# Reviewing a minibinder for a Rhodobacterales integrase

The target is a site-specific integrase from Rhodobacterales, possibly a single domain of it.

Target sequence: MPWIDVPEFYRTLEVPTTTNLALRMLILTAARSGPLRFMRYDQIEDDIWTIPAHQMKGRLGQTADFRVPLSGEAQRVVDLTKPFYRDGFLFPGLRKGVISDMTMGQHMRKAGLPYRPHGFKSSFRDWVADRTNAPREVAETSLGHVAGSQVERAYRRTDYLEQRRLIMNEWARYVTGEEESIHDDF

Starting binder: QDDDDAAERFYRDVGDLRYLRRMAELAEKRIRQLMKKDDDGEIDEDELEEYQQFFKAAARVIKEARQ

Predicted complex (target, then binder):
């Protein structure tokens, strides 16, 4: 989805159903749908969601847990999931387990959108490039990507957590239309 | 206690009835849309059930607040 269209789509997810809240969290964190569907309250400490290393499959050399900063809006989504909590999951299925791997994509298709849930990572990356001064490494690390050569990775000791916290809060302000709510309908 | 009671307590404790009324109105509108068949003659029963679950809990809290 083009990043300019994300705020309008986010507004359609206002009712706090499990599927709407899952899509809101997916947009706000730019996470993969797999780890997101299995998101648990015990993976969250303060404003940090920690994805366990075994859920980060498909990346060569990725064996560590991945920390995801939760914006103020993402933390509000966490709170809104509590009414229908089941088995420690934020996004439980109606009967058991978690929402299906097709649930979010089916929602978007039925809304008439040609886009997939996976595309929100690109929306975030493109927005960072077009609207911010954040280094590319901050954007790629926010997406769970390992930036740089193998030699550069061996010498780097940071995941840019503080910079990622700032950019994720700025993304949430954009996505929720805070700029639109500030302007007097220009 | 069942899930409905926990949800009602949460919405009651948040105390924002204006927000809850607005969400219930939007949910009711979406429920009516979801009950109509799509172009293929299908209803998304899982999405419909999610909206009905929310609406039931919210409507209960709103009704109690009128007393």
């Amino acid at each position: 989805m083009p990043w300019i269209d994300v705020p309008e789509f986010y507004r359609t997810l206002e009712v706090p159903t499990t599927t709407n809240l899952a899509l809101r969290m997916l947009i706000l964190t730019a996470a993969r749908s797999g780890p997101l569907r299995f998101m648990r309250y015990d993976q969250i400490e303060d404003d940090i969601w920690t994805i366990p290393a075994h859920q980060m499959k498909g990346r060569l050399g990725q064996t560590a847990d991945f920390r995801v900063p939760l914006s103020g809006e993402a933390q509000r989504v966490v709170d809104l999931t509590k009414p229908f909590y089941r088995d420690g999951f934020l996004f439980p299925g109606l009967r058991k387990g978690v929402i299906s791997d097709m649930t979010m994509g089916q929602h978007m298709r039925k809304a008439g959108l040609p886009y997939r849930p996976h595309g929100f990572k690109s929306s975030f990356r493109d927005w960072v490039a077009d609207r911010t001064n954040a280094p590319r490494e901050v954007a790629e690390t926010s997406l769970g990507h390992v930036a740089g050569s193998q030699v550069e990775r061996a010498y780097r000791r940071t995941d840019y957590l503080e910079q990622r916290r700032l950019i994720m809060n700025e993304w949430a302000r954009y996505v929720t239309g805070e700029e639109e709510s500030i302007h007097d309908d220009f | 206690q069942d899930d409905d009671d926990a949800a009602e307590r949460f919405y009651r404790d948040v105390g924002d009835l204006r927000y809850l009324r607005r969400m219930a109105e939007l949910a009711e509108k979406r429920i009516r849309q979801l009950m109509k068949k799509d172009d293929d003659g299908e209803i998304d029963e899982d999405e419909l059930e999610e909206y009905q679950q929310f609406f039931k809990a919210a409507a209960r809290v709103i009704k109690e607040a009128r007393q």

All structures and binding effects here are model predictions, not experimental results.

## The binder's loop and the contact with target Glu14

The first mutant changes Ile43 to Tyr, at a binder loop position with no steady target contact. It ranks far lower than the starting design, which remains the incumbent. The tyrosine only grazes target Lys110, the pose shifts, and binder Asp44 stops packing against that lysine. The larger ring may be hard to accommodate in the original pose.

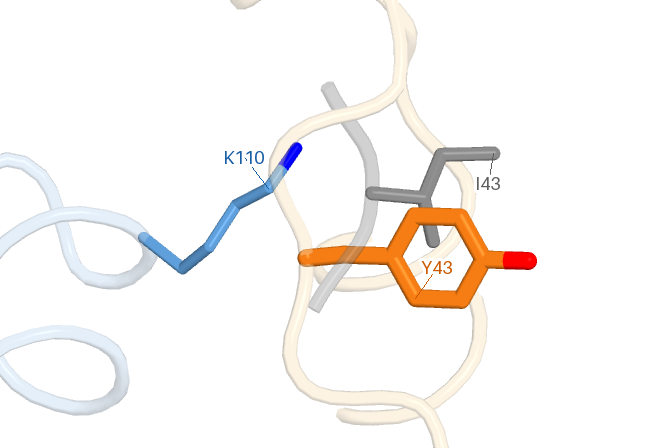
Ile43 to Tyr near target Lys110, with the old binder laid onto the new pose, the old side chain gray, the new one orange and the target blue. The close-ups each come from a single predicted structure, whose polar contacts are dashed; the text follows the consensus of the predictions, so the two can differ.

Next, Asp4 to Phe, at a helix 1 position with no steady contact, accompanies Arg22 to His in helix 2, where the arginine forms a salt bridge with target Glu14. Predicted binding is weaker. Phe4 reaches target Phe84, but the shorter, mostly neutral histidine hardly meets Glu14, and salt bridges to target Lys110 and Arg95 also disappear. Neither substitution can be blamed individually.

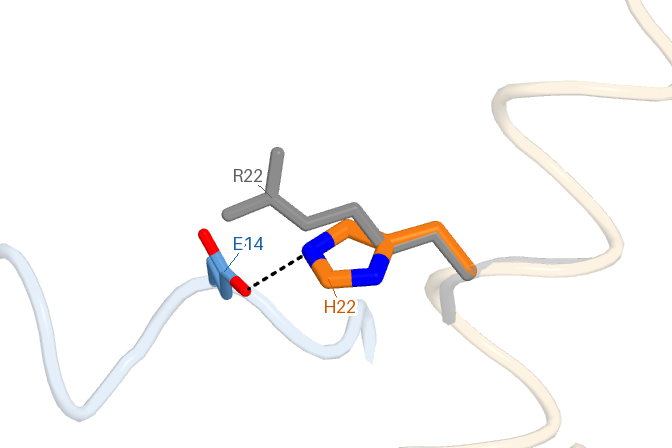
Arg22 to His beside target Glu14.

## Helix 3 and its neighbors around target Val15 to Asn20

Arg22 to His again replaces the Glu14 partner, now with Glu47 to Gln in helix 3, where the glutamate just brushes target His107. The ranking is essentially unchanged, and the incumbent stays. His22 again lacks the salt bridge, while Gln47 packs against target Thr19 and hydrogen-bonds to it. A gain may be offsetting a loss, or both may matter little.

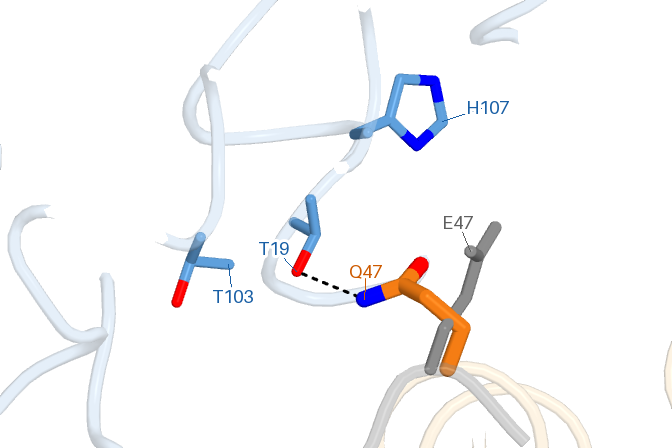
Glu47 to Gln with target Thr19, Thr103 and His107.

Phe10 to Leu trims a helix 1 ring resting on target Lys82 and Pro83, while Glu47 to Tyr puts a ring near target His107. This mutant ranks lower. Tyr47 packs against His107, but Leu10 keeps only Pro83, and binder Asp44 loses Lys110. The smaller contact surface at position 10 may contribute, though the two effects are not separated.

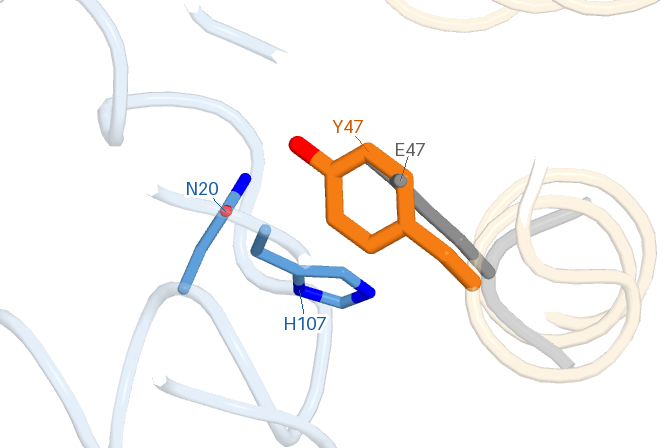
Glu47 to Tyr with target Asn20 and His107.

Tyr51 to His alters a helix 3 residue that lies against target Val15 and Thr17 and hydrogen-bonds to Asn20. The mutant is predicted to bind more weakly. Histidine preserves the packing but loses the hydrogen bond, probably because it lacks the reach of the tyrosine hydroxyl. Binder Leu26 also leaves Val15.

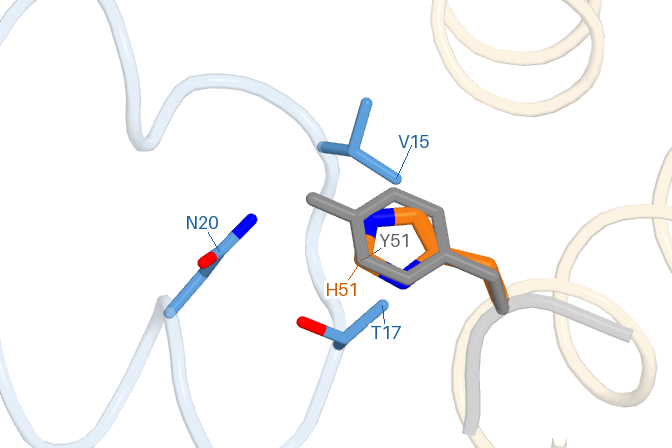
Tyr51 to His with target Val15, Thr17 and Asn20.

One turn along, Phe54 to Val shrinks a side chain that covers target Val15 and Pro16. Predicted binding holds about level, so Phe54 stays. Valine keeps both contacts and also touches target Thr17 and Phe84, suggesting that this nonpolar patch does not require an aromatic partner.

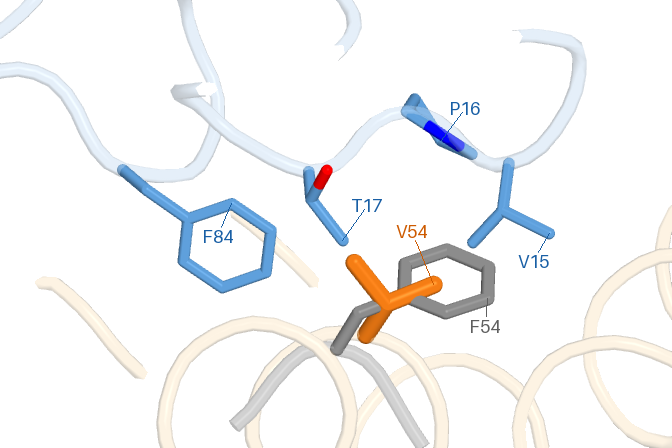
Phe54 to Val with target Val15, Pro16, Thr17 and Phe84.

Arg22 to His and Tyr51 to His are then combined, replacing the binder's partners for target Glu14 and Asn20. The mutant ranks far lower, and no reliable bound arrangement emerges. The drop exceeds that for His51 alone, so the Glu14 salt bridge may matter more once the Asn20 bond is gone.

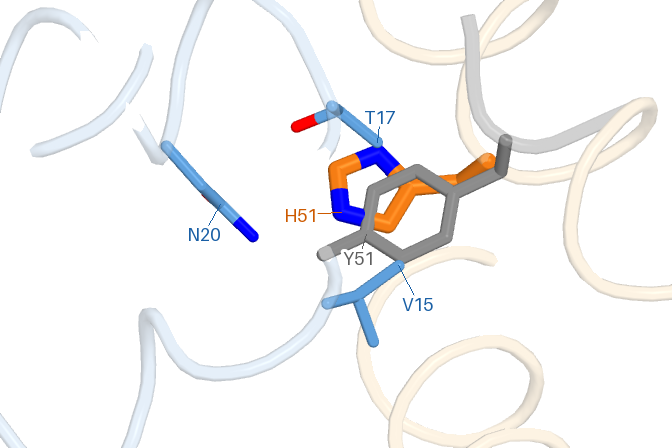
Tyr51 to His in the double mutant, with target Val15, Thr17 and Asn20.

In helix 2, Met23 to Leu changes a residue lying against target Glu14 and Pro16. It ranks alongside the incumbent and is not kept. Leucine trades Pro16 for Val15, and binder Tyr19 gains a hydrogen bond to Glu14, while binder Asp46 loses its salt bridge to Arg95. Either hydrophobic side chain appears adequate.

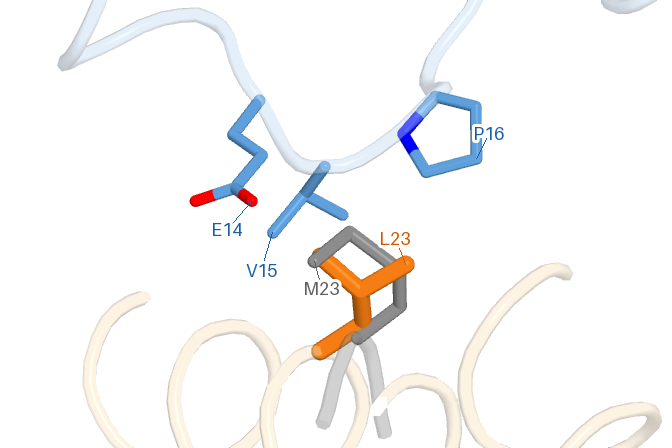
Met23 to Leu with target Glu14, Val15 and Pro16.

## The acidic face of helix 3 and the start of helix 1

Glu50 to Asp shortens a helix 3 residue that packs against target Thr17 and Leu94 and hydrogen-bonds to both the side chain and backbone of Thr19. Predicted binding is much weaker. Aspartate retains Thr17 and the side-chain bond but loses the backbone bond and Leu94, and binder Glu49 parts from Arg95. Since the charge is unchanged, reach is the likely problem.

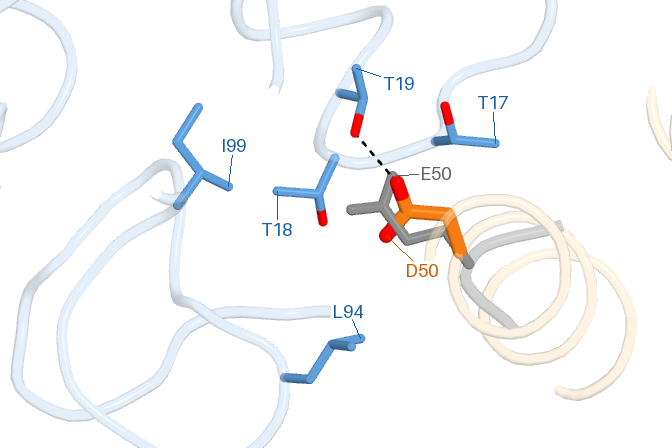
Glu50 to Asp with target Thr17, Thr18, Thr19, Leu94 and Ile99.

Glu47 to Ser puts a small polar group in place of the glutamate that brushes target His107. The ranking falls sharply, and the binder cannot be placed with confidence. So faint an original contact does not explain this, although serine's short reach and lower helix propensity could contribute.

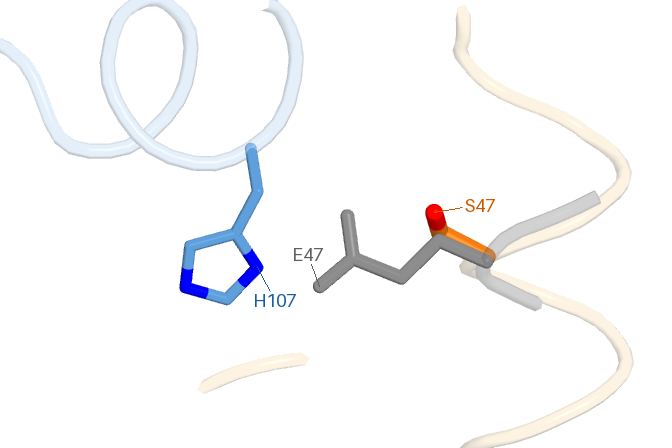
Glu47 to Ser near target His107.

Ala6 to Gly removes a helix 1 methyl group that only skims target Pro83. Predicted binding scarcely moves, and Ala6 is retained. Glycine is just as marginal a contact, consistent with a position at the edge of the interface.

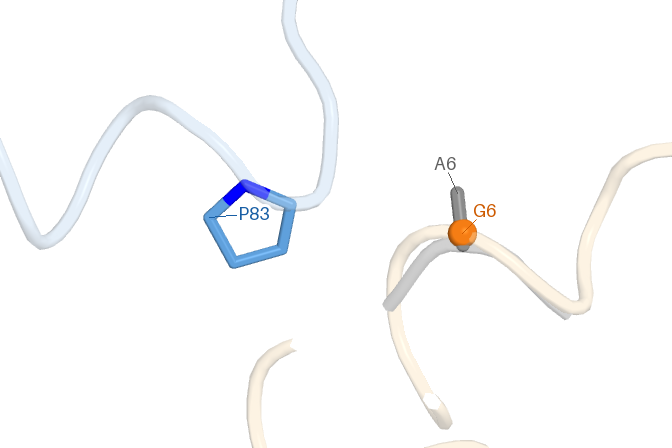
Ala6 to Gly near target Pro83.

Glu49 to Arg reverses the charge of a helix 3 residue that packs against target Leu94 and pairs with Arg95. The mutant is predicted to bind far more weakly. Arg49 finds no steady contact, and binder Asp44 loses Lys110. Repulsion from Arg95 probably compounds the loss of the salt bridge.

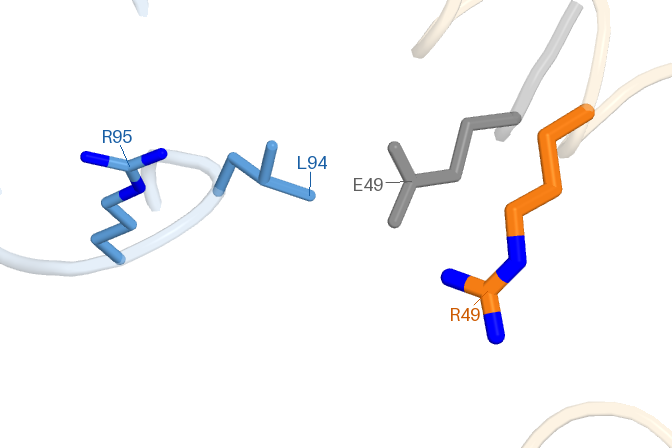
Glu49 to Arg with target Leu94 and Arg95.

## Helix 1 and the contacts around target Thr19

Glu8 to Val changes a helix 1 residue with no steady target contact. It ranks higher and becomes the incumbent. Valine makes no steady contact either, but binder Glu50 adds a hydrogen bond to the backbone of target Thr18, Glu47 settles against His107 and Met23 reaches Val15, while Asp44 loses its salt bridge. The effect seems indirect, and the contacts do not reveal its cause.

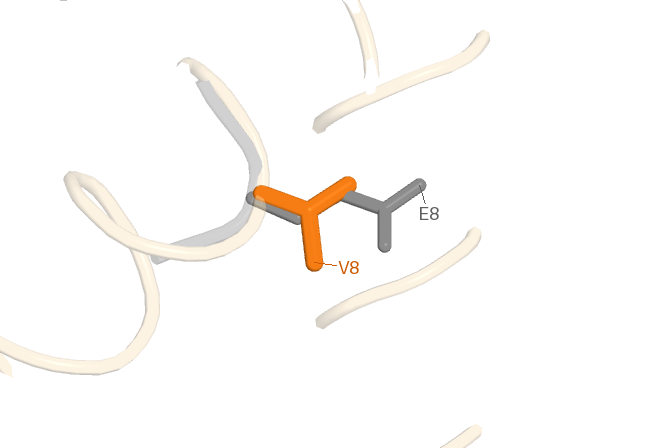
Glu8 to Val, with no target residue close enough to be drawn.

On this background, Val14 to Lys, at a helix 1 position with no steady contact, joins Glu47 to Gln, where the glutamate now touches target Thr19 and hydrogen-bonds to His107. Predicted binding is stronger, and both substitutions enter the incumbent. Lys14 forms a salt bridge with target Asp79, Gln47 gives up His107 for a hydrogen bond to Thr19, and binder Tyr19 packs against Leu80. Both new polar pairings are plausible contributors, but neither substitution is tested alone.

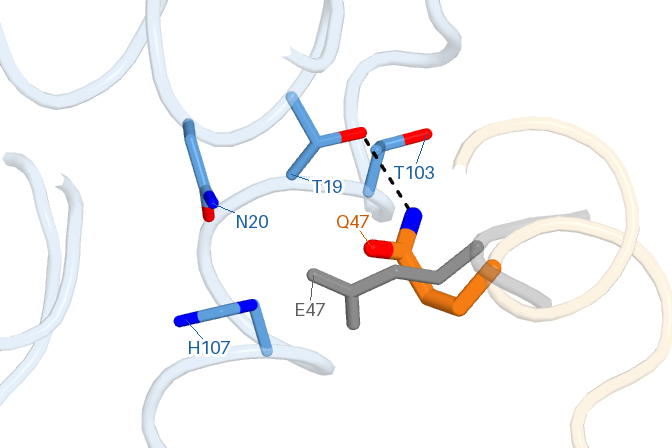
Glu47 to Gln with target Thr19, Asn20, Thr103 and His107.

Asp4 to Phe, at a position still without steady contact, is now paired with Tyr51 to His, replacing the partner of target Val15, Thr17 and Asn20. This mutant ranks well below the incumbent and yields no dependable pose. That fits the earlier losses with His51, though Phe4 may share responsibility.

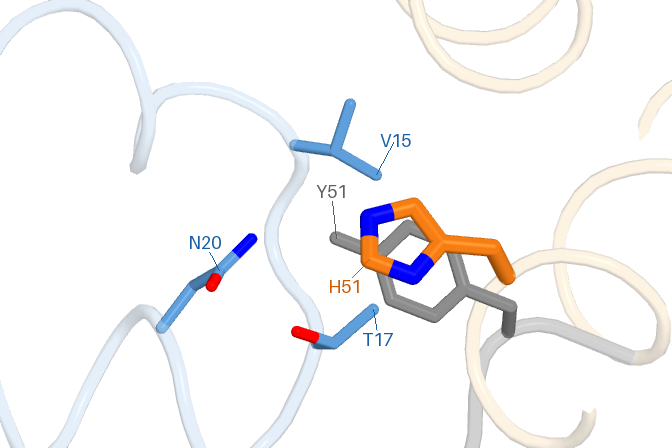
Tyr51 to His, made alongside Asp4 to Phe, with target Val15, Thr17 and Asn20.

Ala7 to Gln enlarges a helix 1 residue nestled against target Pro83 and Phe84, while Glu50 to Ala removes the carboxylate bonded to Thr18 and Thr19. Predicted binding is far weaker, with the binder's placement left uncertain. Alanine cannot make those side-chain hydrogen bonds, and glutamine may crowd its site, but the costs cannot be apportioned.

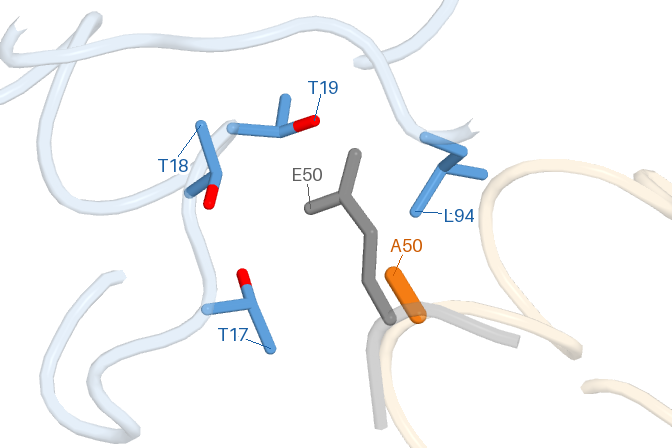
Glu50 to Ala with target Thr17, Thr18, Thr19 and Leu94.

Glu50 to Ile, on its own, offers hydrophobic bulk in place of the residue that packs against target Thr17 and Leu94 and bonds to Thr18 and Thr19. It ranks far lower, again without a trustworthy pose. Together with the aspartate result, this suggests that the site needs both length and hydrogen-bond acceptors.

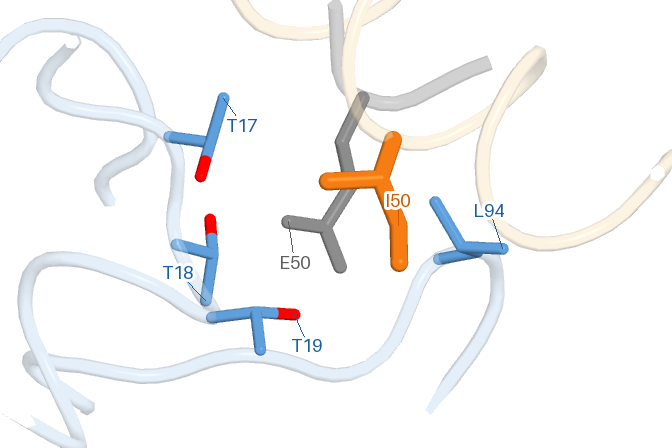
Glu50 to Ile with target Thr17, Thr18, Thr19 and Leu94.

Asp4 to Phe and Arg22 to His return on the current incumbent, where Asp4 has no steady contact and Arg22 pairs with target Glu14. The mutant is predicted to bind much more weakly. Neither new residue holds a contact, binder Ala7 leaves target Phe84, Phe10 leaves Lys82, and Gln47 loses its bond to Thr19. The pair appears to disturb the wider interface, though the individual roles remain unresolved.

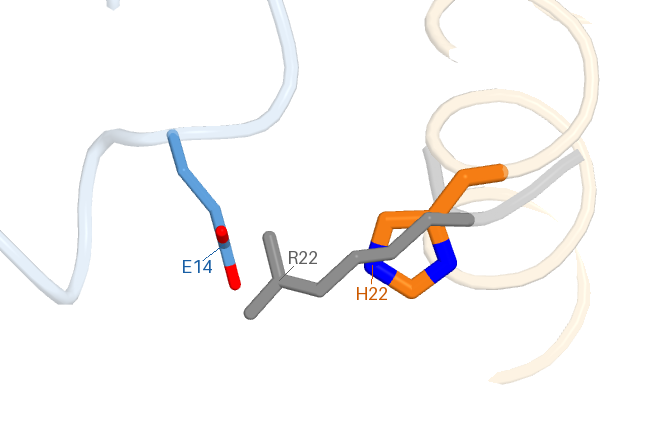
Arg22 to His, made alongside Asp4 to Phe, near target Glu14.

## What the target wants

The best design carries Glu8 to Val, Val14 to Lys and Glu47 to Gln. It ranks far higher than the start, and its interface is predicted with confidence.

Final binder: QDDDDAAVRFYRDKGDLRYLRRMAELAEKRIRQLMKKDDDGEIDEDQLEEYQQFFKAAARVIKEARQ

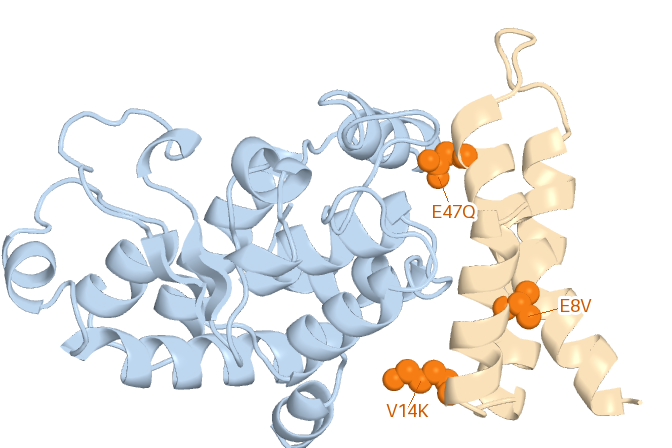
The final complex, with the target pale blue, the binder pale orange and side chains that differ from the start as orange spheres.

The predictions most clearly favor three residues on the binder's helix 3: Glu50 to hydrogen-bond with target Thr18 and Thr19, Glu49 to pair with Arg95, and Tyr51 to cover Val15 and Thr17 while reaching Asn20. They also favor Lys14 opposite target Asp79 together with Gln47 at Thr19, and Val8 for reasons that remain unclear. Binder Arg22 is worth keeping opposite target Glu14, although its contribution seems to depend on context.

Nonpolar packing looks more forgiving around target Val15 and Pro16, where binder position 23 accepts Met or Leu and position 54 accepts Phe or Val. Binder Ala7, Phe10 and Tyr11 cover target Pro83 and its neighbors, but none is tested alone.

The predictions argue against a shorter or nonpolar residue at binder position 50, a positive charge at 49, histidine at 51, serine at 47 and tyrosine at 43. Phe4 appears only in double mutants that rank lower, so nothing here supports adding it.